# Walking through an antibody's interface with a Jeotgalibaca nitroreductase

On its target, a nitroreductase domain-containing protein from Jeotgalibaca, this antibody Fv covers a surface made mostly of loops. One lies near the N-terminus, another presents a phenylalanine, and a third carries a tyrosine followed by an acidic stretch.

Target sequence: MEFEKVLIQNHPCERFMDVKLTNAQIESVVKAGQSAPILDDLRENFHIAVIRSERALHLLRDSKKEIPEDLVEEMTAGGPVYFIVSVKDHKLAKESIYLYAGIIMGNMQLQATSIFLGYNFASEQKKVELIDTLELKEKLGIPAEFEPVQILKVGYTEEDIKNRKISHGEVFTKIIS

Starting antibody: VH: QVQLVQSGAEVKKPGSSVKVSCKASGGSINDFVISWVRQAPGQGLEWMGWILPYFGNTNYAQKFQGRVIITADESSNTAYMELNSLKSEDTAVYYCAKNDITIGEGGGRLSFGPLDIWGQGTMVTVSS VL: DIVLTQTPLSLPVSLGDQASISCRSSQSLLYSNGNTYLHWYLQKPGQSPKLLIYKVSNRASGVPDRFSGSGSGTDFTLKISRVEAEDLGVYFCSQRFNSLRLTFGAGTKLELK

Backbone model:
Amino acid sequence: MEFEKVLIQNHPCERFMDVKLTNAQIESVVKAGQSAPILDDLRENFHIAVIRSERALHLLRDSKKEIPEDLVEEMTAGGPVYFIVSVKDHKLAKESIYLYAGIIMGNMQLQATSIFLGYNFASEQKKVELIDTLELKEKLGIPAEFEPVQILKVGYTEEDIKNRKISHGEVFTKIIS
Amino acid sequence: QVQLVQSGAEVKKPGSSVKVSCKASGGSINDFVISWVRQAPGQGLEWMGWILPYFGNTNYAQKFQGRVIITADESSNTAYMELNSLKSEDTAVYYCAKNDITIGEGGGRLSFGPLDIWGQGTMVTVSS
Amino acid sequence: DIVLTQTPLSLPVSLGDQASISCRSSQSLLYSNGNTYLHWYLQKPGQSPKLLIYKVSNRASGVPDRFSGSGSGTDFTLKISRVEAEDLGVYFCSQRFNSLRLTFGAGTKLELK
């Protein structure tokens, strides 16, 4: 897909198909996140964990944590993949770390759109809290010092992807000639 | 006009394998989902799996998981279905059929329609 | 997997009769996108199946208007207003769900009395 069309169609979707992504599709999205222009001395402050919906639900059930019913239903379909972005605490650069985490996520969502996949943010507080435990971070391969901050859900969708209108979600802008 | 032309009938022994071809004309196989459906003599239709060549993705019916391999070759515009470890119960006519995927200019819209074009079928007989 | 149950399995008719074929799903086929992916195919003797009706009620190209489909949720019906000799054969309903895994009904044989 041409990049200008990707920007216009950069809109989250609500409904996903129960069709598994290929490893090549998953790697494509990961590589987009890894391409973020992070300063060299800050690269160690980011982690991307990748897990399929069905496997994630299995890990949550094994941990014996109470899982909200709506989350169980969401994950049971099994098709989408979750990309979990975590940050290592950095007292002096915390604001910069979160800005770069946003770029990582932005690159991944744009890549998903460019290869005709749907995405949505799954970074609700209850979902982040569920995976921000020592037990679940260990099972997800997230080092203990990292804190999950963003979750991107990517999958096949037949949902109508509306062209994003500049008048919707418009950022206040002044161009000084 | 899209057409699907399959390879000829085959007679096989139990425990062997068969590979049926499905050549498309009048359209690119990358614009399709190709499904394989079989029909035993006097019986109904049974979906075996599909391939989505554009993404290199496949999906198999649970009954055939581990025995069926569906592939596509873009250069020859041909899909293939290979069924291994044949049994007498595998005696059937094997069909390939297509539906379009819609990869819209307006975005990453995918649409998976019905099986609108079918091949002529390939009889596979498994006997000792 | 979703089970489709067709009734009757055999439907003897005279030419010019109205025919009605039922397809019942083990669960609702209404997807969250508002679509129902229930299709009908006709297999004439010695031929491949051909698409007849898609998404419950839409006739495929070249299908006469004597064929109509209806239904919602779990119950679907194919009707033929006036059976002609070229309509004889086996009718299959089919579905695909959110997973793109297809299933077929067992078929209904439309045959002369």

All structures and binding outcomes here are computed, and none has been measured. Antibody residues carry H: for the heavy chain or L: for the light chain, while target residues have no prefix. Numbering is sequential along each chain.

At the start, in CDR-H2, H:W50 rests on V19, H:Y54 and H:F55 meet F116, and H:N57 hydrogen-bonds to Y156 and the K20 backbone. CDR-H3 covers M17, F116, Y156 and E158, and the light chain reaches R15, M17, D18, V19 and E158. Each design is made from the running best and compared with it.

## 1. H:F55Y

Following H:F55Y, predicted binding is greatly reduced. The original CDR-H2 phenylalanine lies against F116 and Y156. Tyrosine adds only a hydroxyl, which may lack room or a suitably placed partner, but the variant has no reliable bound structure in which to check this. The starting antibody remains the running best.

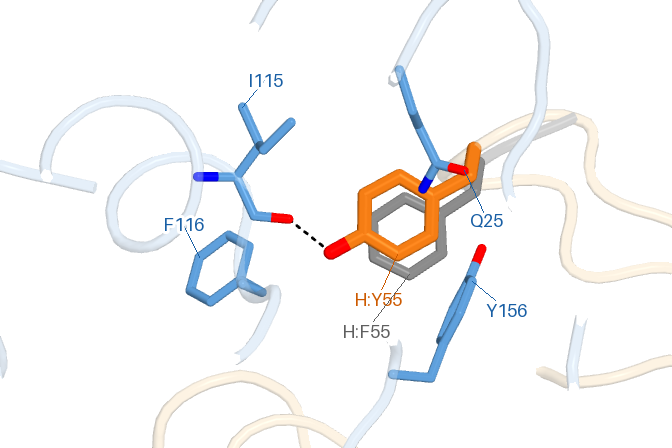
H:F55Y is shown with the old side chain in gray, the new one in orange, and target residues Q25, I115, F116 and Y156 in blue. Throughout, dashed lines are the polar contacts of just the one model drawn; a bond that most other predictions lack is treated as absent in the text.

## 2. H:R109Y + L:S32R

Due to H:R109Y + L:S32R, the modelled interaction is severely undermined. Beforehand, H:R109 in CDR-H3 only grazes I161, and L:S32 in CDR-L1 sits against R15. An arginine beside R15 could be repelled, and a rigid ring at H:109 could fit poorly. The complex is too uncertain to separate these possibilities, and both substitutions are dropped.

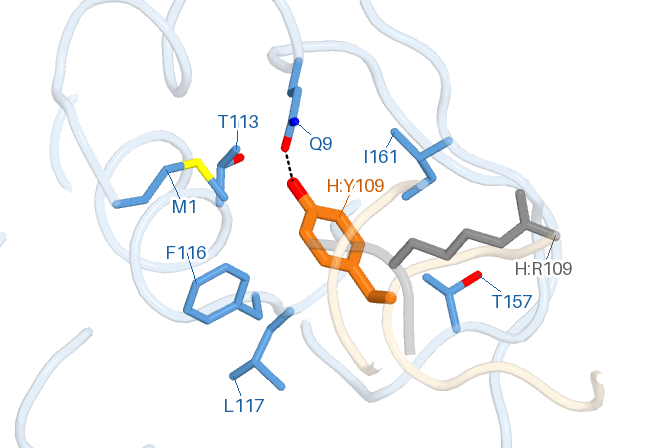
H:R109Y is shown among target residues including Q9, F116 and I161.

## 3. L:R96F + L:S99F

Per the model, L:R96F + L:S99F probably lowers affinity sharply. In the running best, these CDR-L3 residues face acidic side chains: L:R96 forms a salt bridge with E158, and L:S99 touches D18. Phenylalanine offers a carboxylate neither a positive charge nor a hydrogen bond, a plausible reason that no dependable binding arrangement emerges. The pair is set aside.

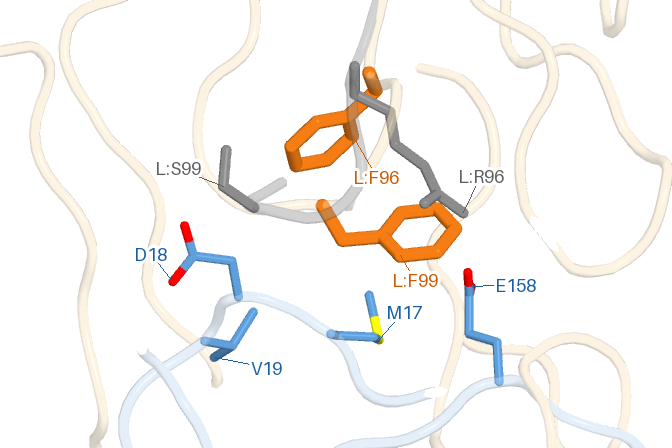
L:R96F + L:S99F is overlaid on the earlier design's pose, beside M17, D18, V19 and E158.

## 4. H:R109F

Following H:R109F, computed binding falls steeply. The arginine's faint contact with I161 does not explain so large a loss, and the variant cannot be placed with confidence. This substitution, also dropped, shows that a ring here can be harmful by itself, so the tyrosine in design 2 may have been too.

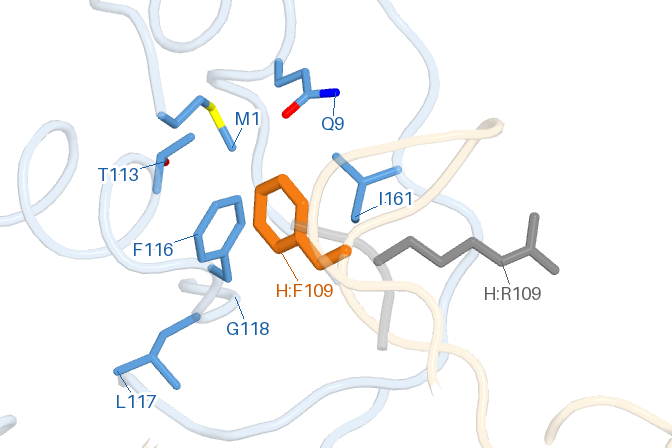
H:R109F is shown with nearby target residues including Q9, T113, F116 and I161.

## 5. H:G56D

Due to H:G56D, the predicted interaction is reinforced. Glycine and aspartate at this CDR-H2 position both merely brush T22, so direct contacts do not account for the gain. Replacing a flexible glycine might steady the loop between H:F55 and H:N57. This design becomes the running best.

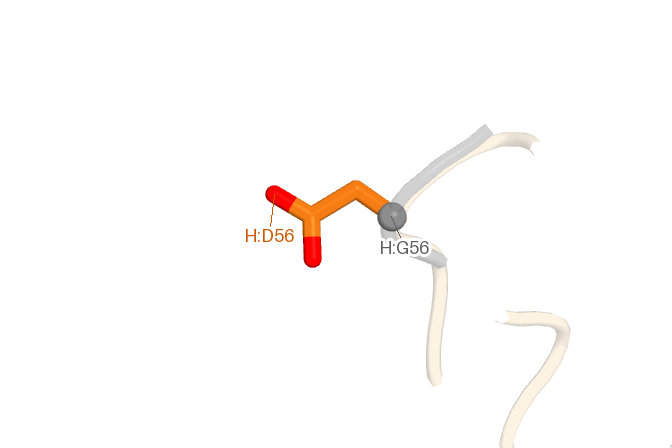
H:G56D is shown with no target residue close enough to draw.

## 6. H:Y54R + H:F55D

Per the model, H:Y54R + H:F55D probably boosts affinity. H:R54 lies against F116 as the tyrosine did, a role that suits arginine's long chain and flat charged tip. H:D55 keeps the phenylalanine's contact with Y156 and adds hydrogen bonds to Y156 and Q25.

The interface also adjusts elsewhere. H:L52 now meets Y156, while H:L110 and L:N98 reach M17. In exchange, H:I103 leaves F116, L:S32 leaves R15, and the salt bridge from L:R96 to E158 is lost. A short hydrogen-bond acceptor may suit H:55 better than the bulky tyrosine of design 1, though neither substitution can be credited alone. Both are carried forward.

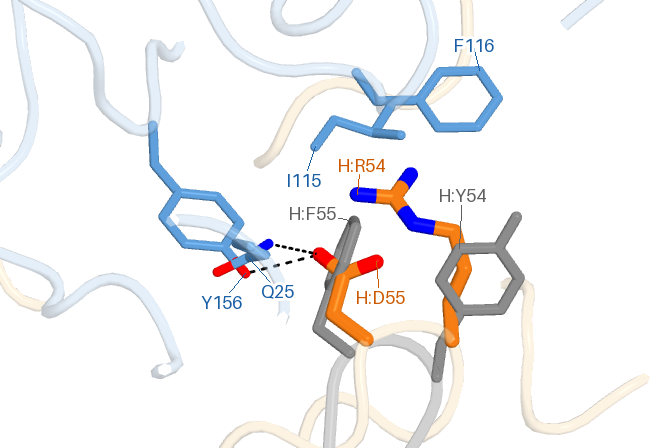
H:Y54R + H:F55D is shown with Q25, I115, F116 and Y156.

## 7. H:R109M

Following H:R109M, predicted binding is essentially unaltered. By now the arginine rests on F116 and I161. Methionine lies along E158, E159 and D160 instead, and L:N98 loses its contact with M17. The positive charge therefore seems dispensable, and flexibility may be what the aromatic replacements lacked, although those were made in an earlier background. The running best keeps arginine.

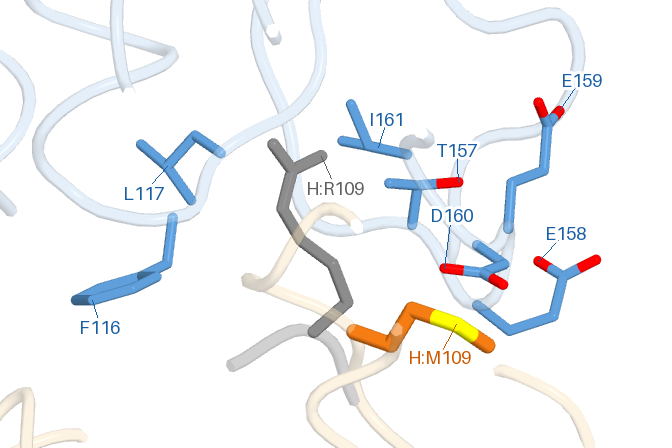
H:R109M is shown near F116, L117 and the stretch from T157 to I161.

## 8. H:L52I

Due to H:L52I, the computed interaction is strengthened. Both side chains sit against Y156 from CDR-H2, so no new contact explains the result. Isoleucine branches closer to the backbone, which might refine the fit or restrain the loop. The substitution joins the running best.

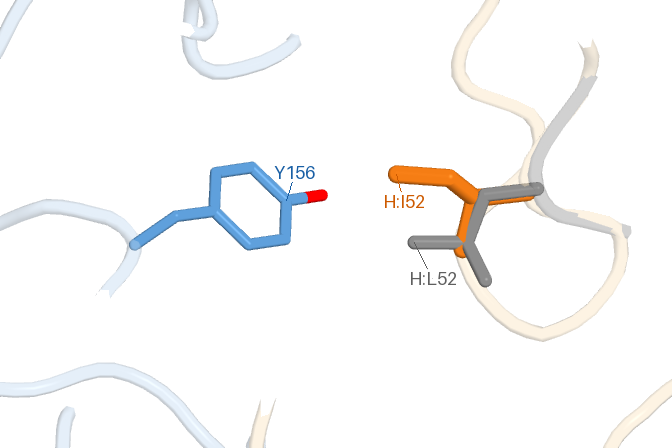
H:L52I is shown beside Y156.

## 9. L:S99G

Per the model, L:S99G probably does not alter affinity. Serine rests against D18, whereas glycine only skims D18 and V19. The serine side chain apparently contributes little, but removing it brings no advantage, and it stays.

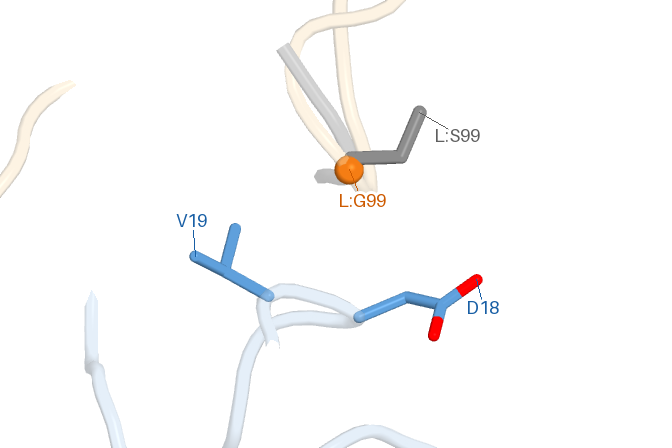
L:S99G is shown with D18 and V19.

## 10. H:I103F

Following H:I103F, modelled binding is about the same. This CDR-H3 isoleucine left F116 in design 6 and now only grazes D160. Phenylalanine finds no consistent partner, and extra hydrophobic surface is of little use unless it can be buried. The substitution is not kept.

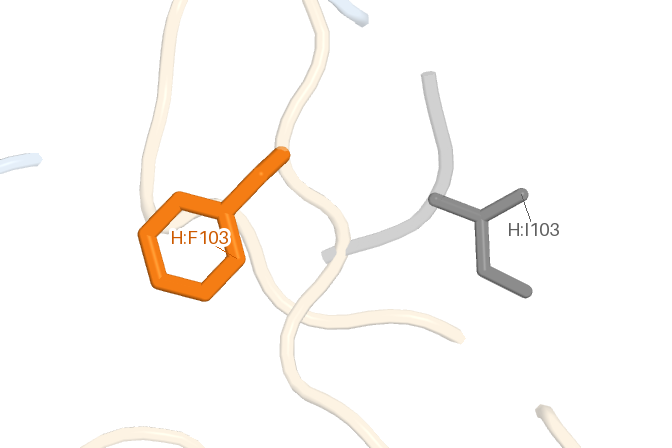
H:I103F is shown with the old binder overlaid on the new pose and no target residue near enough to draw.

## 11. L:S99F

Due to L:S99F, the predicted interaction is undermined. The ring lies on M17, whereas serine lay on D18, and neighbouring L:L100 trades M17 for D18. The backbone hydrogen bond between L:N98 and D18 disappears, as does the contact of H:F112 with E158. The bulky side chain seems to gain its own contact by unsettling others, so serine is retained.

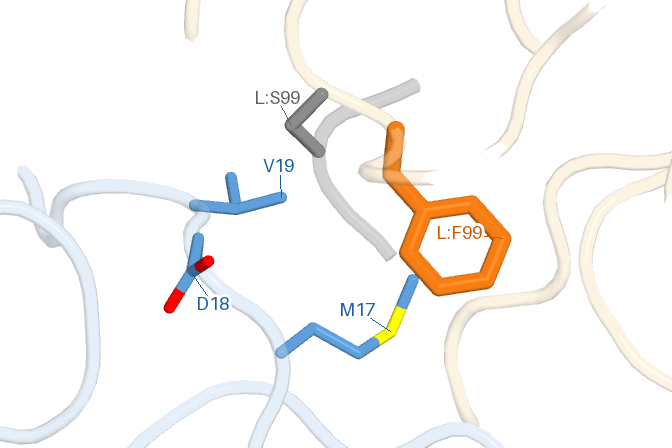
L:S99F is shown with M17, D18 and V19.

## 12. H:N57G

Per the model, H:N57G probably lowers affinity a great deal. The asparagine links two target loops, hydrogen-bonding to the K20 backbone and to Y156 while resting on T22. Glycine has no side chain to do this, which likely explains why no trustworthy complex results. The running best is unchanged.

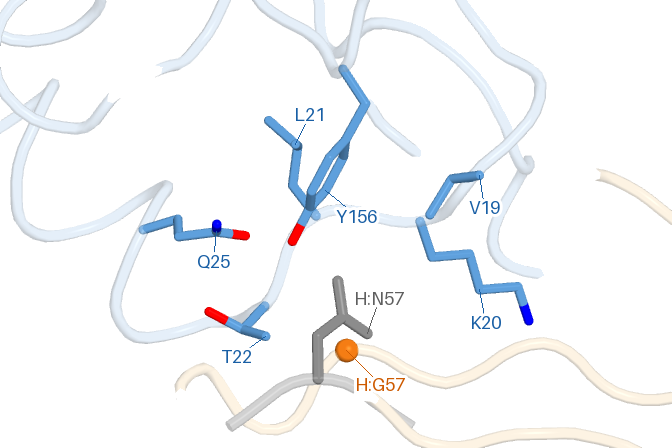
H:N57G is shown with V19 through T22, Q25 and Y156.

## 13. H:N57W + H:E105H

Following H:N57W + H:E105H, expected binding is much weaker. The variant has no well-defined bound position. Tryptophan is far larger than asparagine and lacks its paired donor and acceptor. H:E105 in CDR-H3 bonds to D160 through its backbone, which histidine could in principle preserve. Design 12 makes H:57 the likelier cause, though the effects are not separated, and neither substitution is kept.

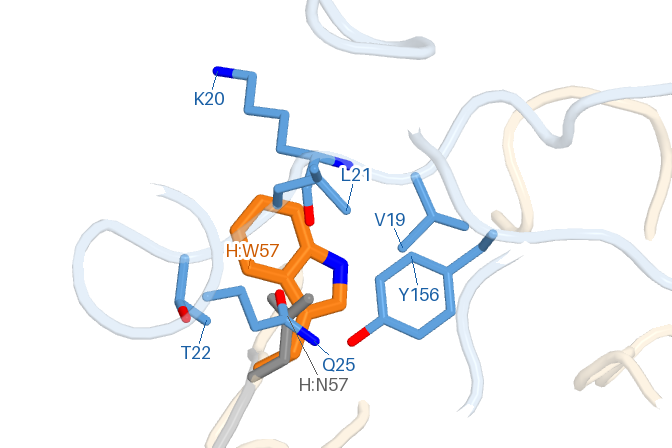
H:N57W is overlaid on the earlier design's pose, near K20, T22, Q25 and Y156.

## 14. H:L110M + L:S99D

With H:L110M + L:S99D, the modelled interaction is largely undisturbed. In CDR-H3, methionine reproduces leucine's packing against M17 and Y156 and its backbone hydrogen bond with T157. L:D99 still touches D18, but brings two negative charges close together. Either both changes matter little or their effects offset each other, and the running best stands.

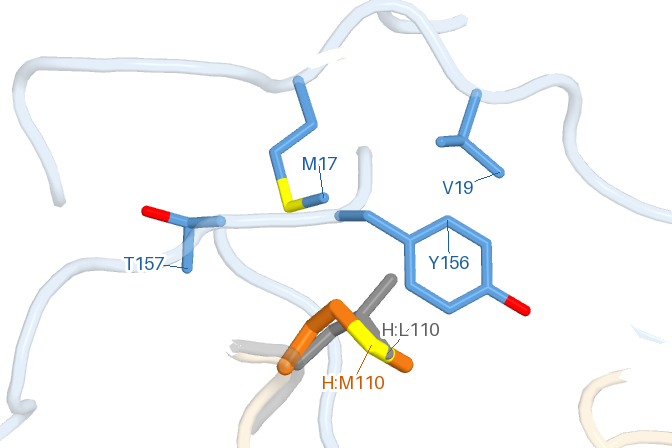
H:L110M is shown with M17, V19, Y156 and T157.

## 15. H:R54G + H:G107W

Per the model, H:R54G + H:G107W probably lowers affinity substantially. Glycine at H:54 gives up the contact with F116. In CDR-H3, where H:G107 only brushed F116, tryptophan reaches M1, Q9, T113, F116, T157 and I161. However, the antibody shifts on the target, H:R109 loses a hydrogen bond to Q9, and L:N33 comes away from R15. The missing arginine, the added bulk or both could be responsible, and the pair is discarded.

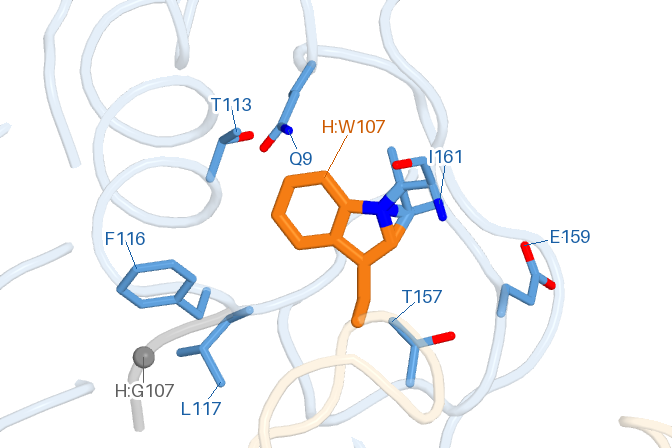
H:G107W is shown with the old binder overlaid on the new pose, among target residues including Q9, T113, F116 and I161.

## The resulting antibody

The overall best is design 8, which carries H:L52I + H:Y54R + H:F55D + H:G56D, all in CDR-H2. It is predicted to bind far better than the starting antibody, and its interface is modelled with confidence.

Final antibody: VH: QVQLVQSGAEVKKPGSSVKVSCKASGGSINDFVISWVRQAPGQGLEWMGWIIPRDDNTNYAQKFQGRVIITADESSNTAYMELNSLKSEDTAVYYCAKNDITIGEGGGRLSFGPLDIWGQGTMVTVSS VL: DIVLTQTPLSLPVSLGDQASISCRSSQSLLYSNGNTYLHWYLQKPGQSPKLLIYKVSNRASGVPDRFSGSGSGTDFTLKISRVEAEDLGVYFCSQRFNSLRLTFGAGTKLELK

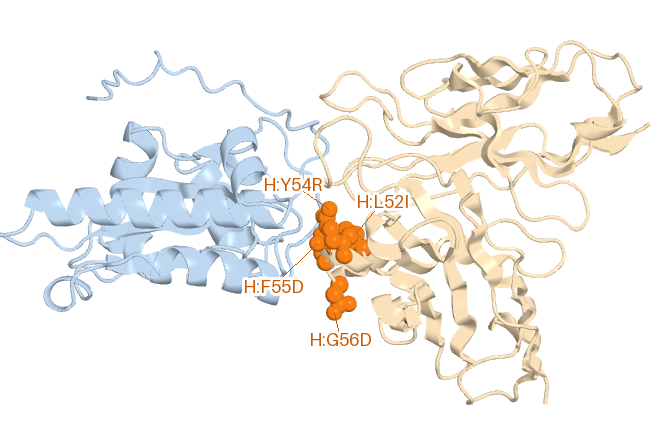
The whole final complex is shown with the target in pale blue, the antibody in pale orange, and side chains that differ from the start as orange spheres.

## What this target wants

The predictions favor a mixture of compact polar and aliphatic side chains around Y156. Asparagine at H:57 ties it to the K20 backbone, aspartate at H:55 adds a hydrogen bond, and isoleucine at H:52 packs against it. Arginine at H:54, introduced together with H:D55, covers F116, and aspartate at H:56 helps despite minimal contact.

Around M17 and V19, the favored design presents the hydrophobic side chains of H:W50, H:L110, H:F112 and L:L100. Backbone hydrogen bonds secure L:N98 to D18, H:L110 to T157, and H:E105 and H:G106 to D160, while L:Y31 and L:N33 cover R15. Most of these roles rest on the modelled structure alone.

The predictions also favor a long, flexible side chain at H:109 and a small one at L:99. They argue against aromatic rings at either position, tyrosine at H:55, and the loss of H:N57. No design that introduces an aromatic side chain improves predicted binding on this surface.